# Mutating a minibinder against GreA

The target is transcription elongation factor GreA from Bdellovibrionota.

Target sequence: MAQDTLTSILPITFRGKLMLESELKKLIHEERPQIIKAIEEARAHGDISENAEYDAAKERQGMIEGRIGEIQGKLAGVEAVDPATIKADKIVFGASVEIQDTETDEKSNYQIVGVDEADVKKGMISIISPLSRAMIGKKVADLVTVQSPKGDKEYEILAFKYV

Starting binder sequence: SREEIEKILEKIVEKLGDKELKEQFKNFKEAENDQEARQIYIFMIAIVKDKYYKKIKIILLLILFQ

In silico complex, binder last:
Amino acid sequence: MAQDTLTSILPITFRGKLMLESELKKLIHEERPQIIKAIEEARAHGDISENAEYDAAKERQGMIEGRIGEIQGKLAGVEAVDPATIKADKIVFGASVEIQDTETDEKSNYQIVGVDEADVKKGMISIISPLSRAMIGKKVADLVTVQSPKGDKEYEILAFKYV
Amino acid sequence: SREEIEKILEKIVEKLGDKELKEQFKNFKEAENDQEARQIYIFMIAIVKDKYYKKIKIILLLILFQ
Repeated sequence: MAQDTLTSILPITFRGKLMLESELKKLIHEERPQIIKAIEEARAHGDISENAEYDAAKERQGMIEGRIGEIQGKLAGVEAVDPATIKADKIVFGASVEIQDTETDEKSNYQIVGVDEADVKKGMISIISPLSRAMIGKKVADLVTVQSPKGDKEYEILAFKYV
Repeated sequence: SREEIEKILEKIVEKLGDKELKEQFKNFKEAENDQEARQIYIFMIAIVKDKYYKKIKIILLLILFQ
């Protein structure tokens, strides 16, 4: 249905999905039991110190449960893609792209990934970032322009691959 | 089906009048295979969610009541 189409599908790499699932497992199987035990121990003390310790533990429990819900929601709305299996003659989600700033000749390498797995320091840019949006649908030798507060930047697509 | 997805995308592009979505709709129609087409489709939905998140319900209603 159209509603499922618009609300249910966002792309993520298999690596990104596995990382979210790993965090979820740690929260459910390690963090949650530990905080439940800490709350029980705080109740057993029975003094003013117990009240402060109990309140802090309950706050931490809320943070743990909130993160669990957040990750479950993200996982329910994603379609996992293995970039290595993509067969495309143009840049789409999952592409590892080498670009060159046409003004400075600086070269950069980025992989286009899901929003929840993006990390610019590791060269992983979100599919909805301005640079990614300019590159989707492009081929080697194409020029892309990205608007920034300091003016437009122009890049040339040097190469891309699916790994 | 790809034909059903195309009809949905066409309505979205017409309603929103977004130049970026128009360009990507052309890429969708020209896709070499269904995998490429699906990735462009998912990208277009990601654009809509990012740019028009307050209007998502209105867009869904327009599509459903066509």

All structures and binding effects described here are computed predictions, not measurements.

## Trial 1: E36Q

Q: Binder E36, in helix 3, rests against target A88 and K90, forming a salt bridge with K90 while lying near the like-charged D89. How does E36Q change predicted affinity for the target?

A: Probably lowers it, so the starting design remains the incumbent, the best design so far. Q36 cannot be placed reliably in the model. Losing the salt bridge may cost more than is gained by easing repulsion from D89.

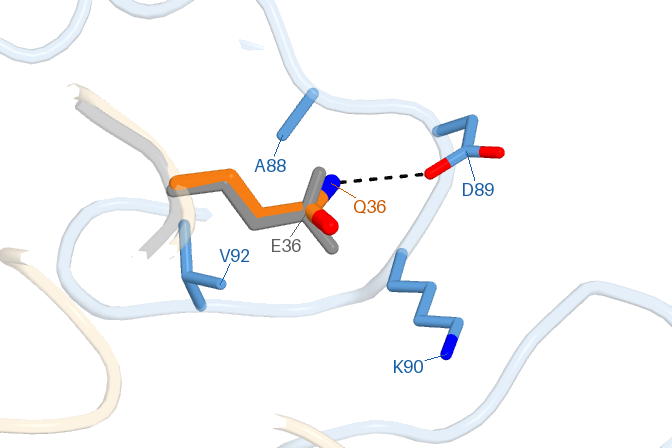
E36Q near target A88, D89 and K90, with the old side chain gray, the new one orange and target residues blue. Dashes in these pictures mark polar contacts in a single prediction; a bond that most other predictions lack is treated as absent in the text.

## Trial 2: L60I

Q: Consider L60I, at a helix 3 leucine that touches target Q3 and L6. Does it raise, lower, or preserve binding to the target?

A: Preserves it, by prediction, and the incumbent stays. I60 keeps target L6 but leaves Q3, while binder L64 picks up target A2. These small shifts may offset each other.

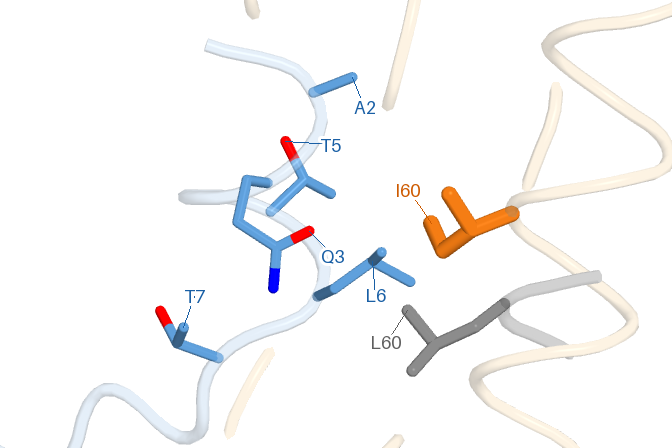
L60I with target A2, Q3 and L6.

## Trial 3: I45Y

Q: Given that binder I45, in helix 3, lies against target L6, how would I45Y change the interaction with the target?

A: It is predicted to weaken it, and the mutation is dropped. The placement of Y45 is uncertain, so contacts offer no explanation. A large ring with a polar tip may be awkward beside this hydrophobic partner.

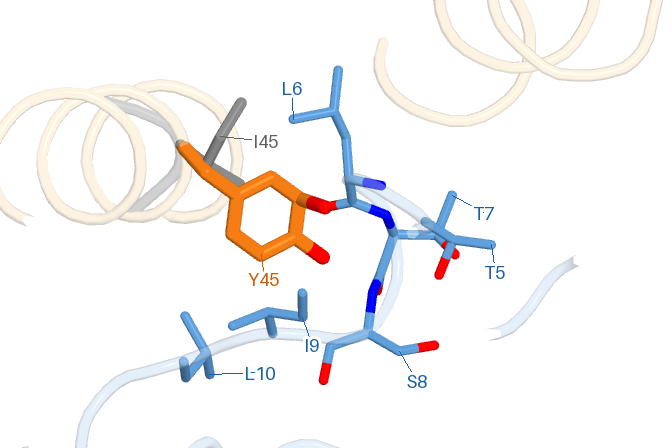
I45Y alongside target residues T5 through L10.

## Trial 4: I45F

Q: Phenylalanine now replaces the same binder isoleucine beside target L6. How does I45F change predicted affinity for the target?

A: Probably leaves it unchanged, so I45 stays. F45 still meets target L6, although binder I8 loses touch with target A2. Since a ring is tolerated, tyrosine's hydroxyl is the likelier source of trouble in trial 3.

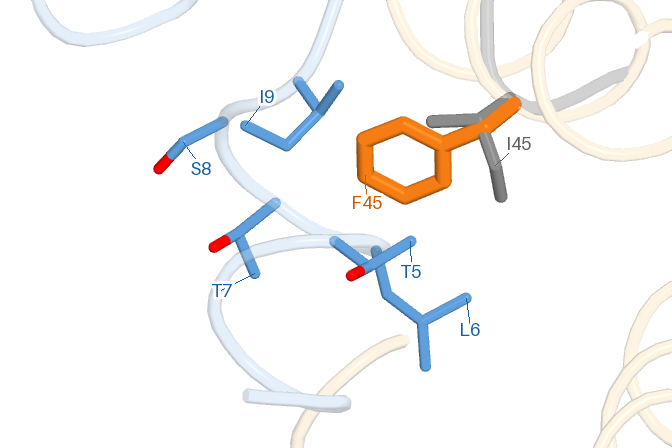
I45F alongside target residues T5 through I9.

## Trial 5: L64K

Q: Consider L64K, near the end of helix 3, where the leucine only grazes target A2. Does it raise, lower, or preserve binding to the target?

A: Preserves it in the model, and the incumbent is retained. K64 makes no lasting contact with the target, but the leucine apparently contributes little in this design.

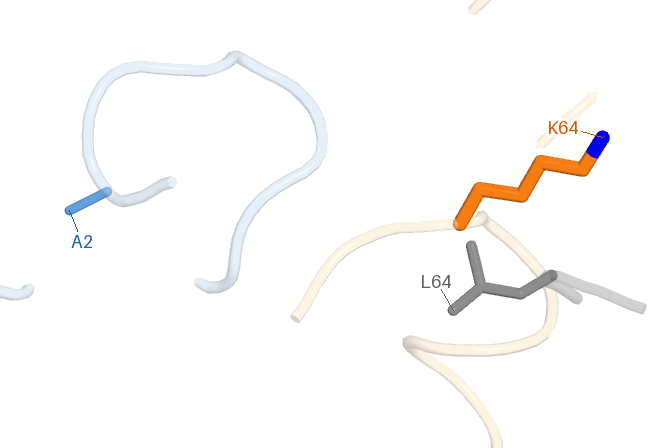
L64K with target A2.

## Trial 6: I40F

Q: With binder I40, in helix 3, just brushing target V92, how would I40F change the interaction with the target?

A: It is predicted to strengthen it, and I40F joins the incumbent. F40 settles against target K90, V92, I136 and G137. The broad ring seems to cover a largely nonpolar patch that the shorter isoleucine can hardly reach.

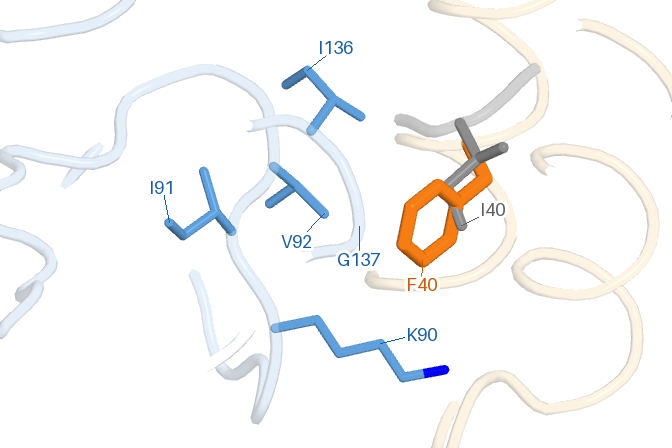
I40F with target K90, V92, I136 and G137.

## Trial 7: K49R

Q: Binder K49, in helix 3, makes only glancing contact with target T7, S8, I9 and L10. How does K49R change predicted affinity for the target?

A: Probably lowers it, so lysine stays. R49 keeps the positive charge and leans on target L10, which does not explain the loss. Its bulkier guanidinium group may fit this stretch less comfortably.

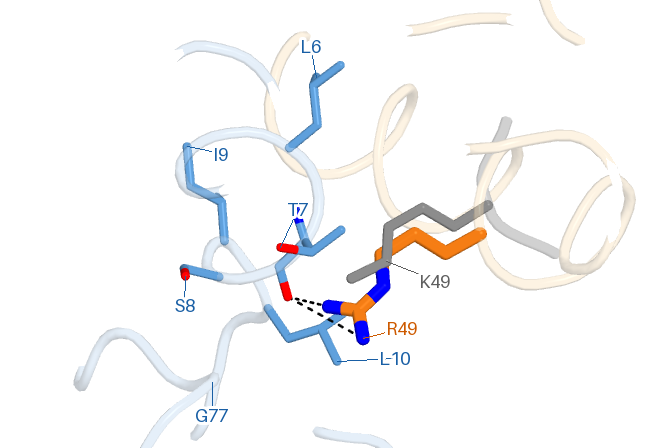
K49R with target T7, S8, I9 and L10.

## Trial 8: E20D

Q: Consider E20D, in helix 2, where the binder's glutamate forms a salt bridge with target R133. Does it raise, lower, or preserve binding to the target?

A: Lowers it, according to the prediction, and E20 is kept. The model gives D20 no dependable position. Aspartate has the same charge but is one methylene shorter, so it may struggle to reach the arginine.

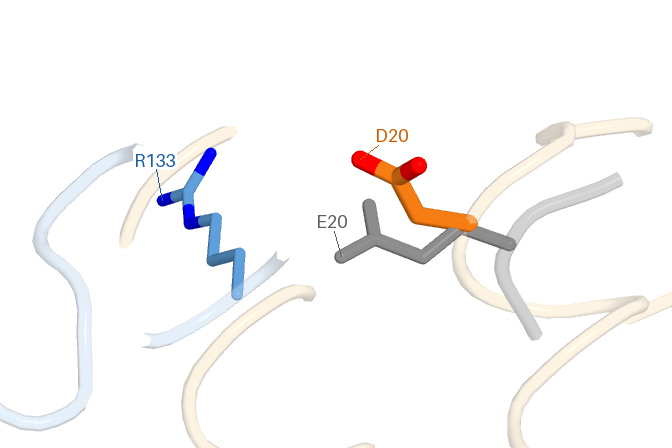
E20D with target R133.

## Trial 9: I42L

Q: In the incumbent, binder I42 of helix 3 sits against target P11. How would I42L change the interaction with the target?

A: It is expected to strengthen it, making the incumbent I40F+I42L. L42 touches target I9 as well as P11. Leucine matches isoleucine in size but branches farther from the backbone, which may suit this hydrophobic surface. Its greater preference for helices could also help.

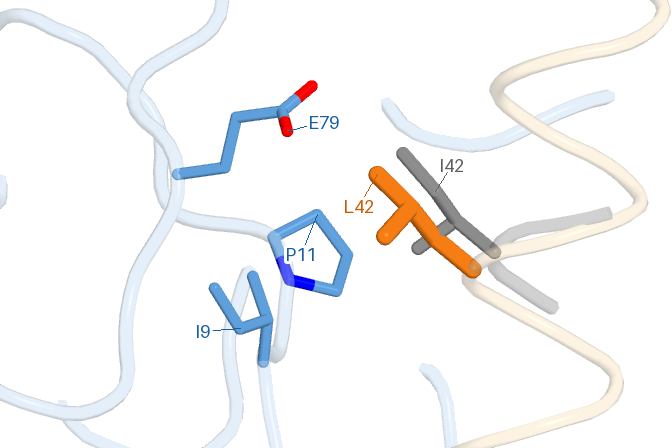
I42L with target I9, P11 and E79.

## Trial 10: F40L

Q: The ring of binder F40 spans target K90, V92, I136 and G137. How does F40L change predicted affinity for the target?

A: Probably leaves it unchanged, and F40 stays. L40 retains only V92, and binder L64 loses target Q3. However, binder Q24 gains a hydrogen bond to the target's I136 backbone, while binder E36 and Q39 meet target K90 and F93, respectively. Those gains may compensate for the missing ring.

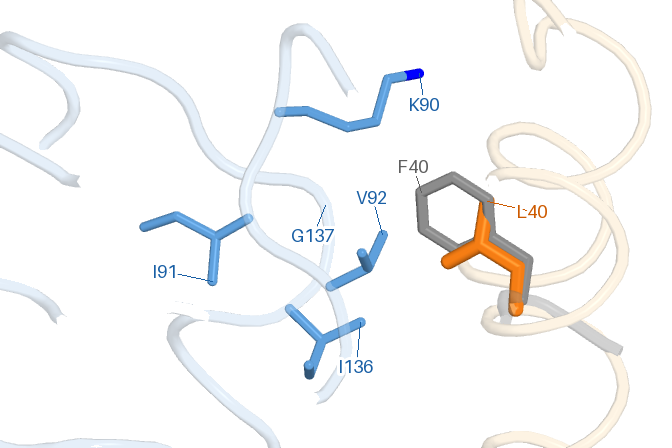
F40L with target K90, V92, I136 and G137.

## Trial 11: E30Q

Q: Consider E30Q, at a helix 2 glutamate in marginal contact with target K90. Does it raise, lower, or preserve binding to the target?

A: Preserves it, as computed, so E30 remains. Q30 skims K90 just as lightly, and binder I8 parts from target A2. The negative charge appears to matter little in this incumbent.

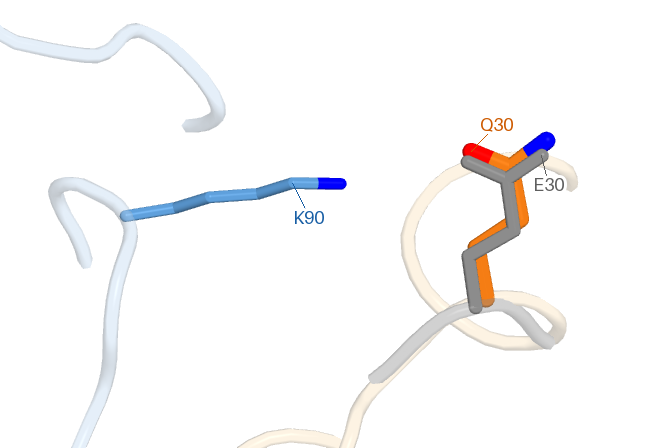
E30Q with target K90.

## Trial 12: E20D

Q: With I42L now in place, binder E20 still forms its salt bridge to target R133. How would E20D change the interaction with the target in this setting?

A: It is predicted to weaken it greatly and is rejected. D20 has no stable target contact. Binder I8 loses target A2, and binder Y41 loses its hydrogen bond to target T5, although binder Q24 gains one to the backbone of target I136. The result again suggests that the acid needs glutamate's reach.

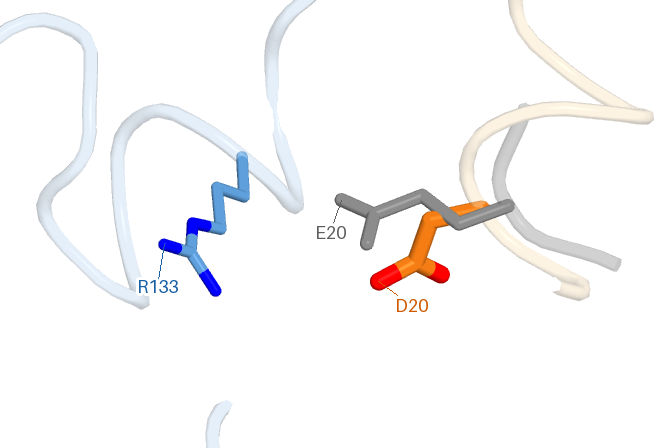
E20D shown with R133 of the target.

## Trial 13: K49D

Q: Binder K49 now rests against target S8. How does K49D change predicted affinity for the target?

A: Probably lowers it sharply, and the incumbent stands. D49 hydrogen bonds to S8, but binder Y41 loses both its hydrogen bond and its packing with target T5, and binder I8 leaves target A2. These losses may outweigh the new bond. As arginine also fares worse, lysine's slender, flexible chain may matter alongside its charge.

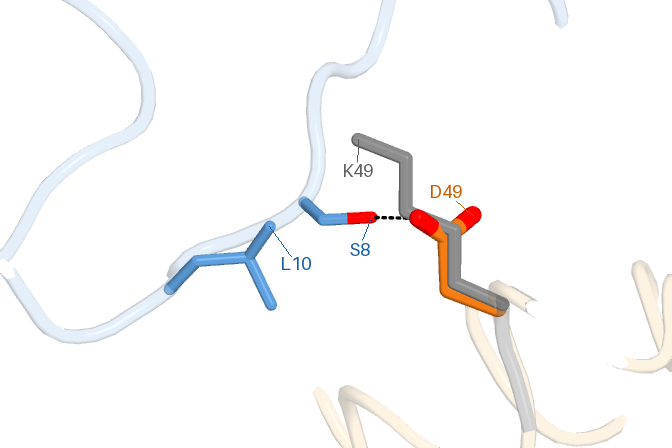
K49D with target S8 and L10.

## Trial 14: F43Y

Q: Consider F43Y, in helix 3, where the binder's ring nestles against target I127, R133 and I136. Does it raise, lower, or preserve binding to the target?

A: Lowers it by a large predicted margin, so F43 stays. Y43 touches the same residues, leaving the drop unexplained by contacts. One possibility is that its hydroxyl is shielded from water without finding a hydrogen-bond partner.

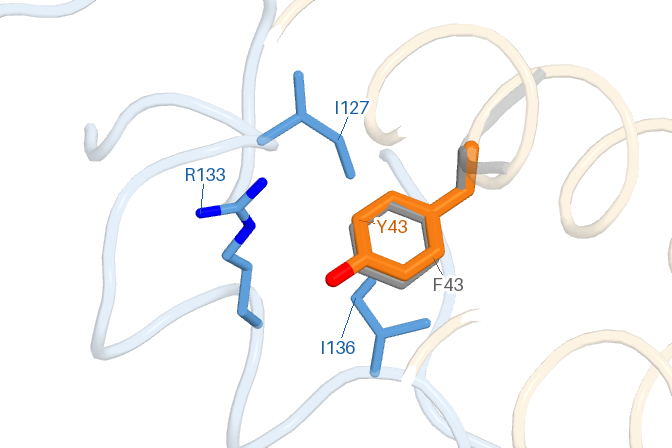
F43Y with target I127, R133 and I136.

## Trial 15: Y41L

Q: Binder Y41, in helix 3, lies against target T5 and hydrogen bonds to its backbone. How would Y41L change the interaction with the target?

A: It would weaken it, the model indicates, and Y41 is retained. L41 finds no lasting partner on the target, while binder I8 and L64 lose target A2 and Q3, respectively. Tyrosine's length and hydroxyl may help hold the target's N-terminal segment against the binder.

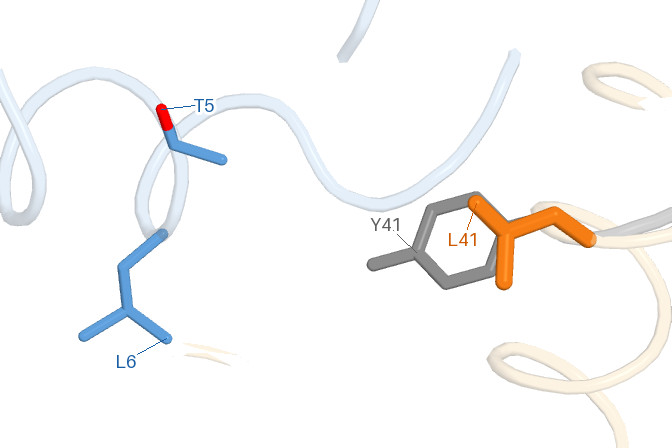
Y41L with target T5 and L6.

## Trial 16: F43L

Q: Leucine now takes the place of binder F43, which contacts target I127, R133 and I136. How does F43L change predicted affinity for the target?

A: Probably lowers it greatly, and the mutation is discarded. L43 cannot be positioned with confidence. Together with F43Y, this suggests that the site favors a full, nonpolar ring, with leucine too small and tyrosine too polar or too long.

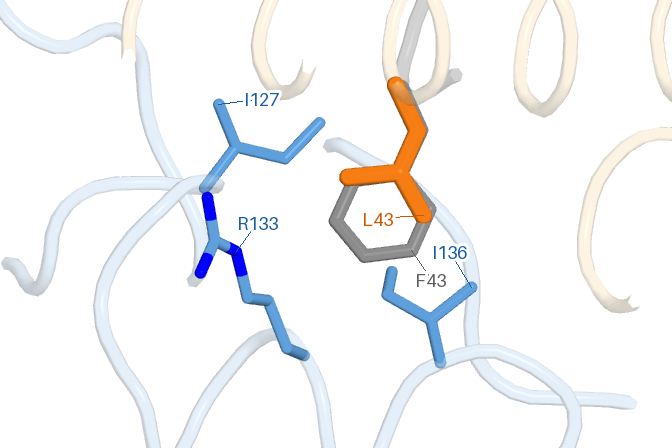
F43L with target I127, R133 and I136.

## Trial 17: Q39L

Q: Consider Q39L, at a helix 3 glutamine that touches target V92. Does it raise, lower, or preserve binding to the target?

A: Raises it, by prediction, and the incumbent becomes Q39L+I40F+I42L. L39 sits among target V81, I86, V92 and F93, a hydrophobic cluster that plausibly suits leucine better than a polar amide.

Elsewhere, binder E30 gains a salt bridge with target K90 as binder F40 leaves that residue, and binder E23 loses its bridge to target K138. Binder Q35 still hydrogen bonds to target T85, though no longer to its backbone.

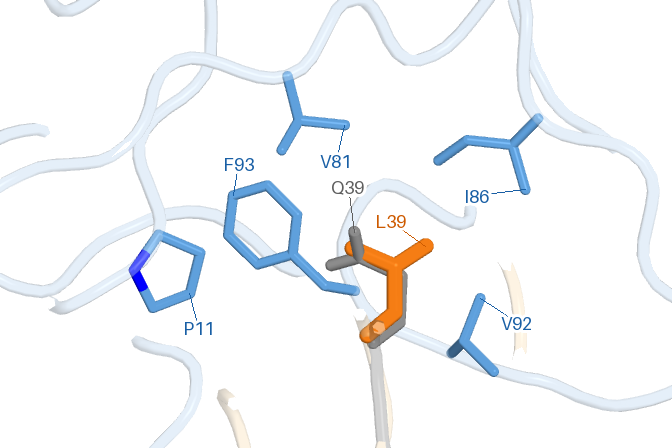
Q39L with target V81, I86, V92 and F93.

## Trial 18: R38H

Q: Given that binder R38, in helix 3, forms a salt bridge with target E79, how would R38H change the interaction with the target?

A: It likely wouldn't change it, according to the model, so R38 stays. H38 presses against E79 and hydrogen bonds to it, which may substitute for the salt bridge. The hydrogen bond from binder Q35 returns to the backbone of target T85.

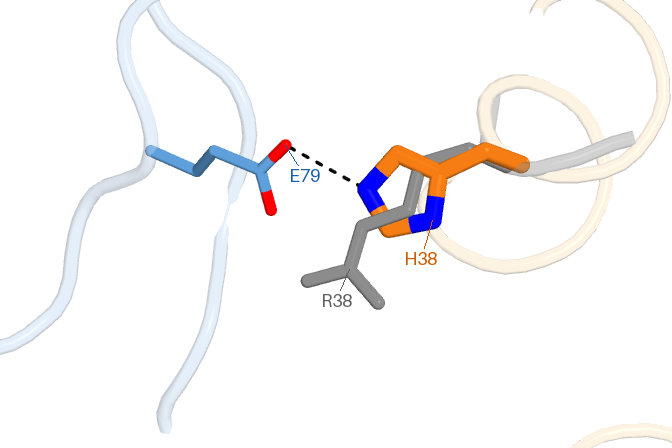
R38H with target E79.

## The final design

The best design is Q39L+I40F+I42L. It is predicted to bind far better than the starting design, and its interface is modelled with confidence.

Final binder sequence: SREEIEKILEKIVEKLGDKELKEQFKNFKEAENDQEARLFYLFMIAIVKDKYYKKIKIILLLILFQ

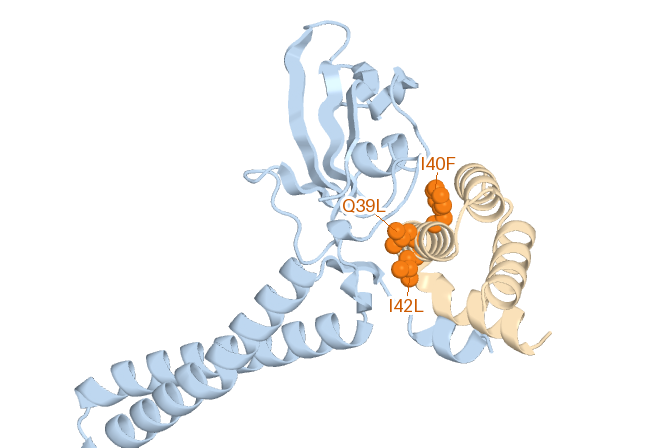
The whole final complex, with the target pale blue, the binder pale orange and the side chains of Q39L+I40F+I42L as orange spheres.

## What this target wants from a binder

The predictions favor a hydrophobic face on binder helix 3. L39 fits target V81, I86, V92 and F93, F40 covers target V92, I136 and G137, and L42 meets target P11. Leucine does about as well as phenylalanine at position 40. Position 43, against target I127, R133 and I136, is stricter and strongly favors phenylalanine over tyrosine or leucine.

Around this face, the predictions favor a glutamate at binder position 20 to reach target R133, along with binder E36, Y41 and K49, although Y41 shows no firm contact in the final model. Either arginine or histidine at position 38 can engage target E79. Binder D50 also pairs with target R133, and binder N33 and Q35 hydrogen bond to the target's K87 backbone, but these positions are untested. Binder positions 30, 60 and 64 tolerate the mutations tried, though E30Q is tested only before E30 gains its salt bridge.

The predictions argue against tyrosine at binder position 43 or 45, leucine at 41 or 43, shortening E20, neutralizing E36, and replacing K49 with arginine or aspartate. Overall, they favor fitting nonpolar side chains to the target's hydrophobic patches while preserving the reach and chemistry of the polar residues around them.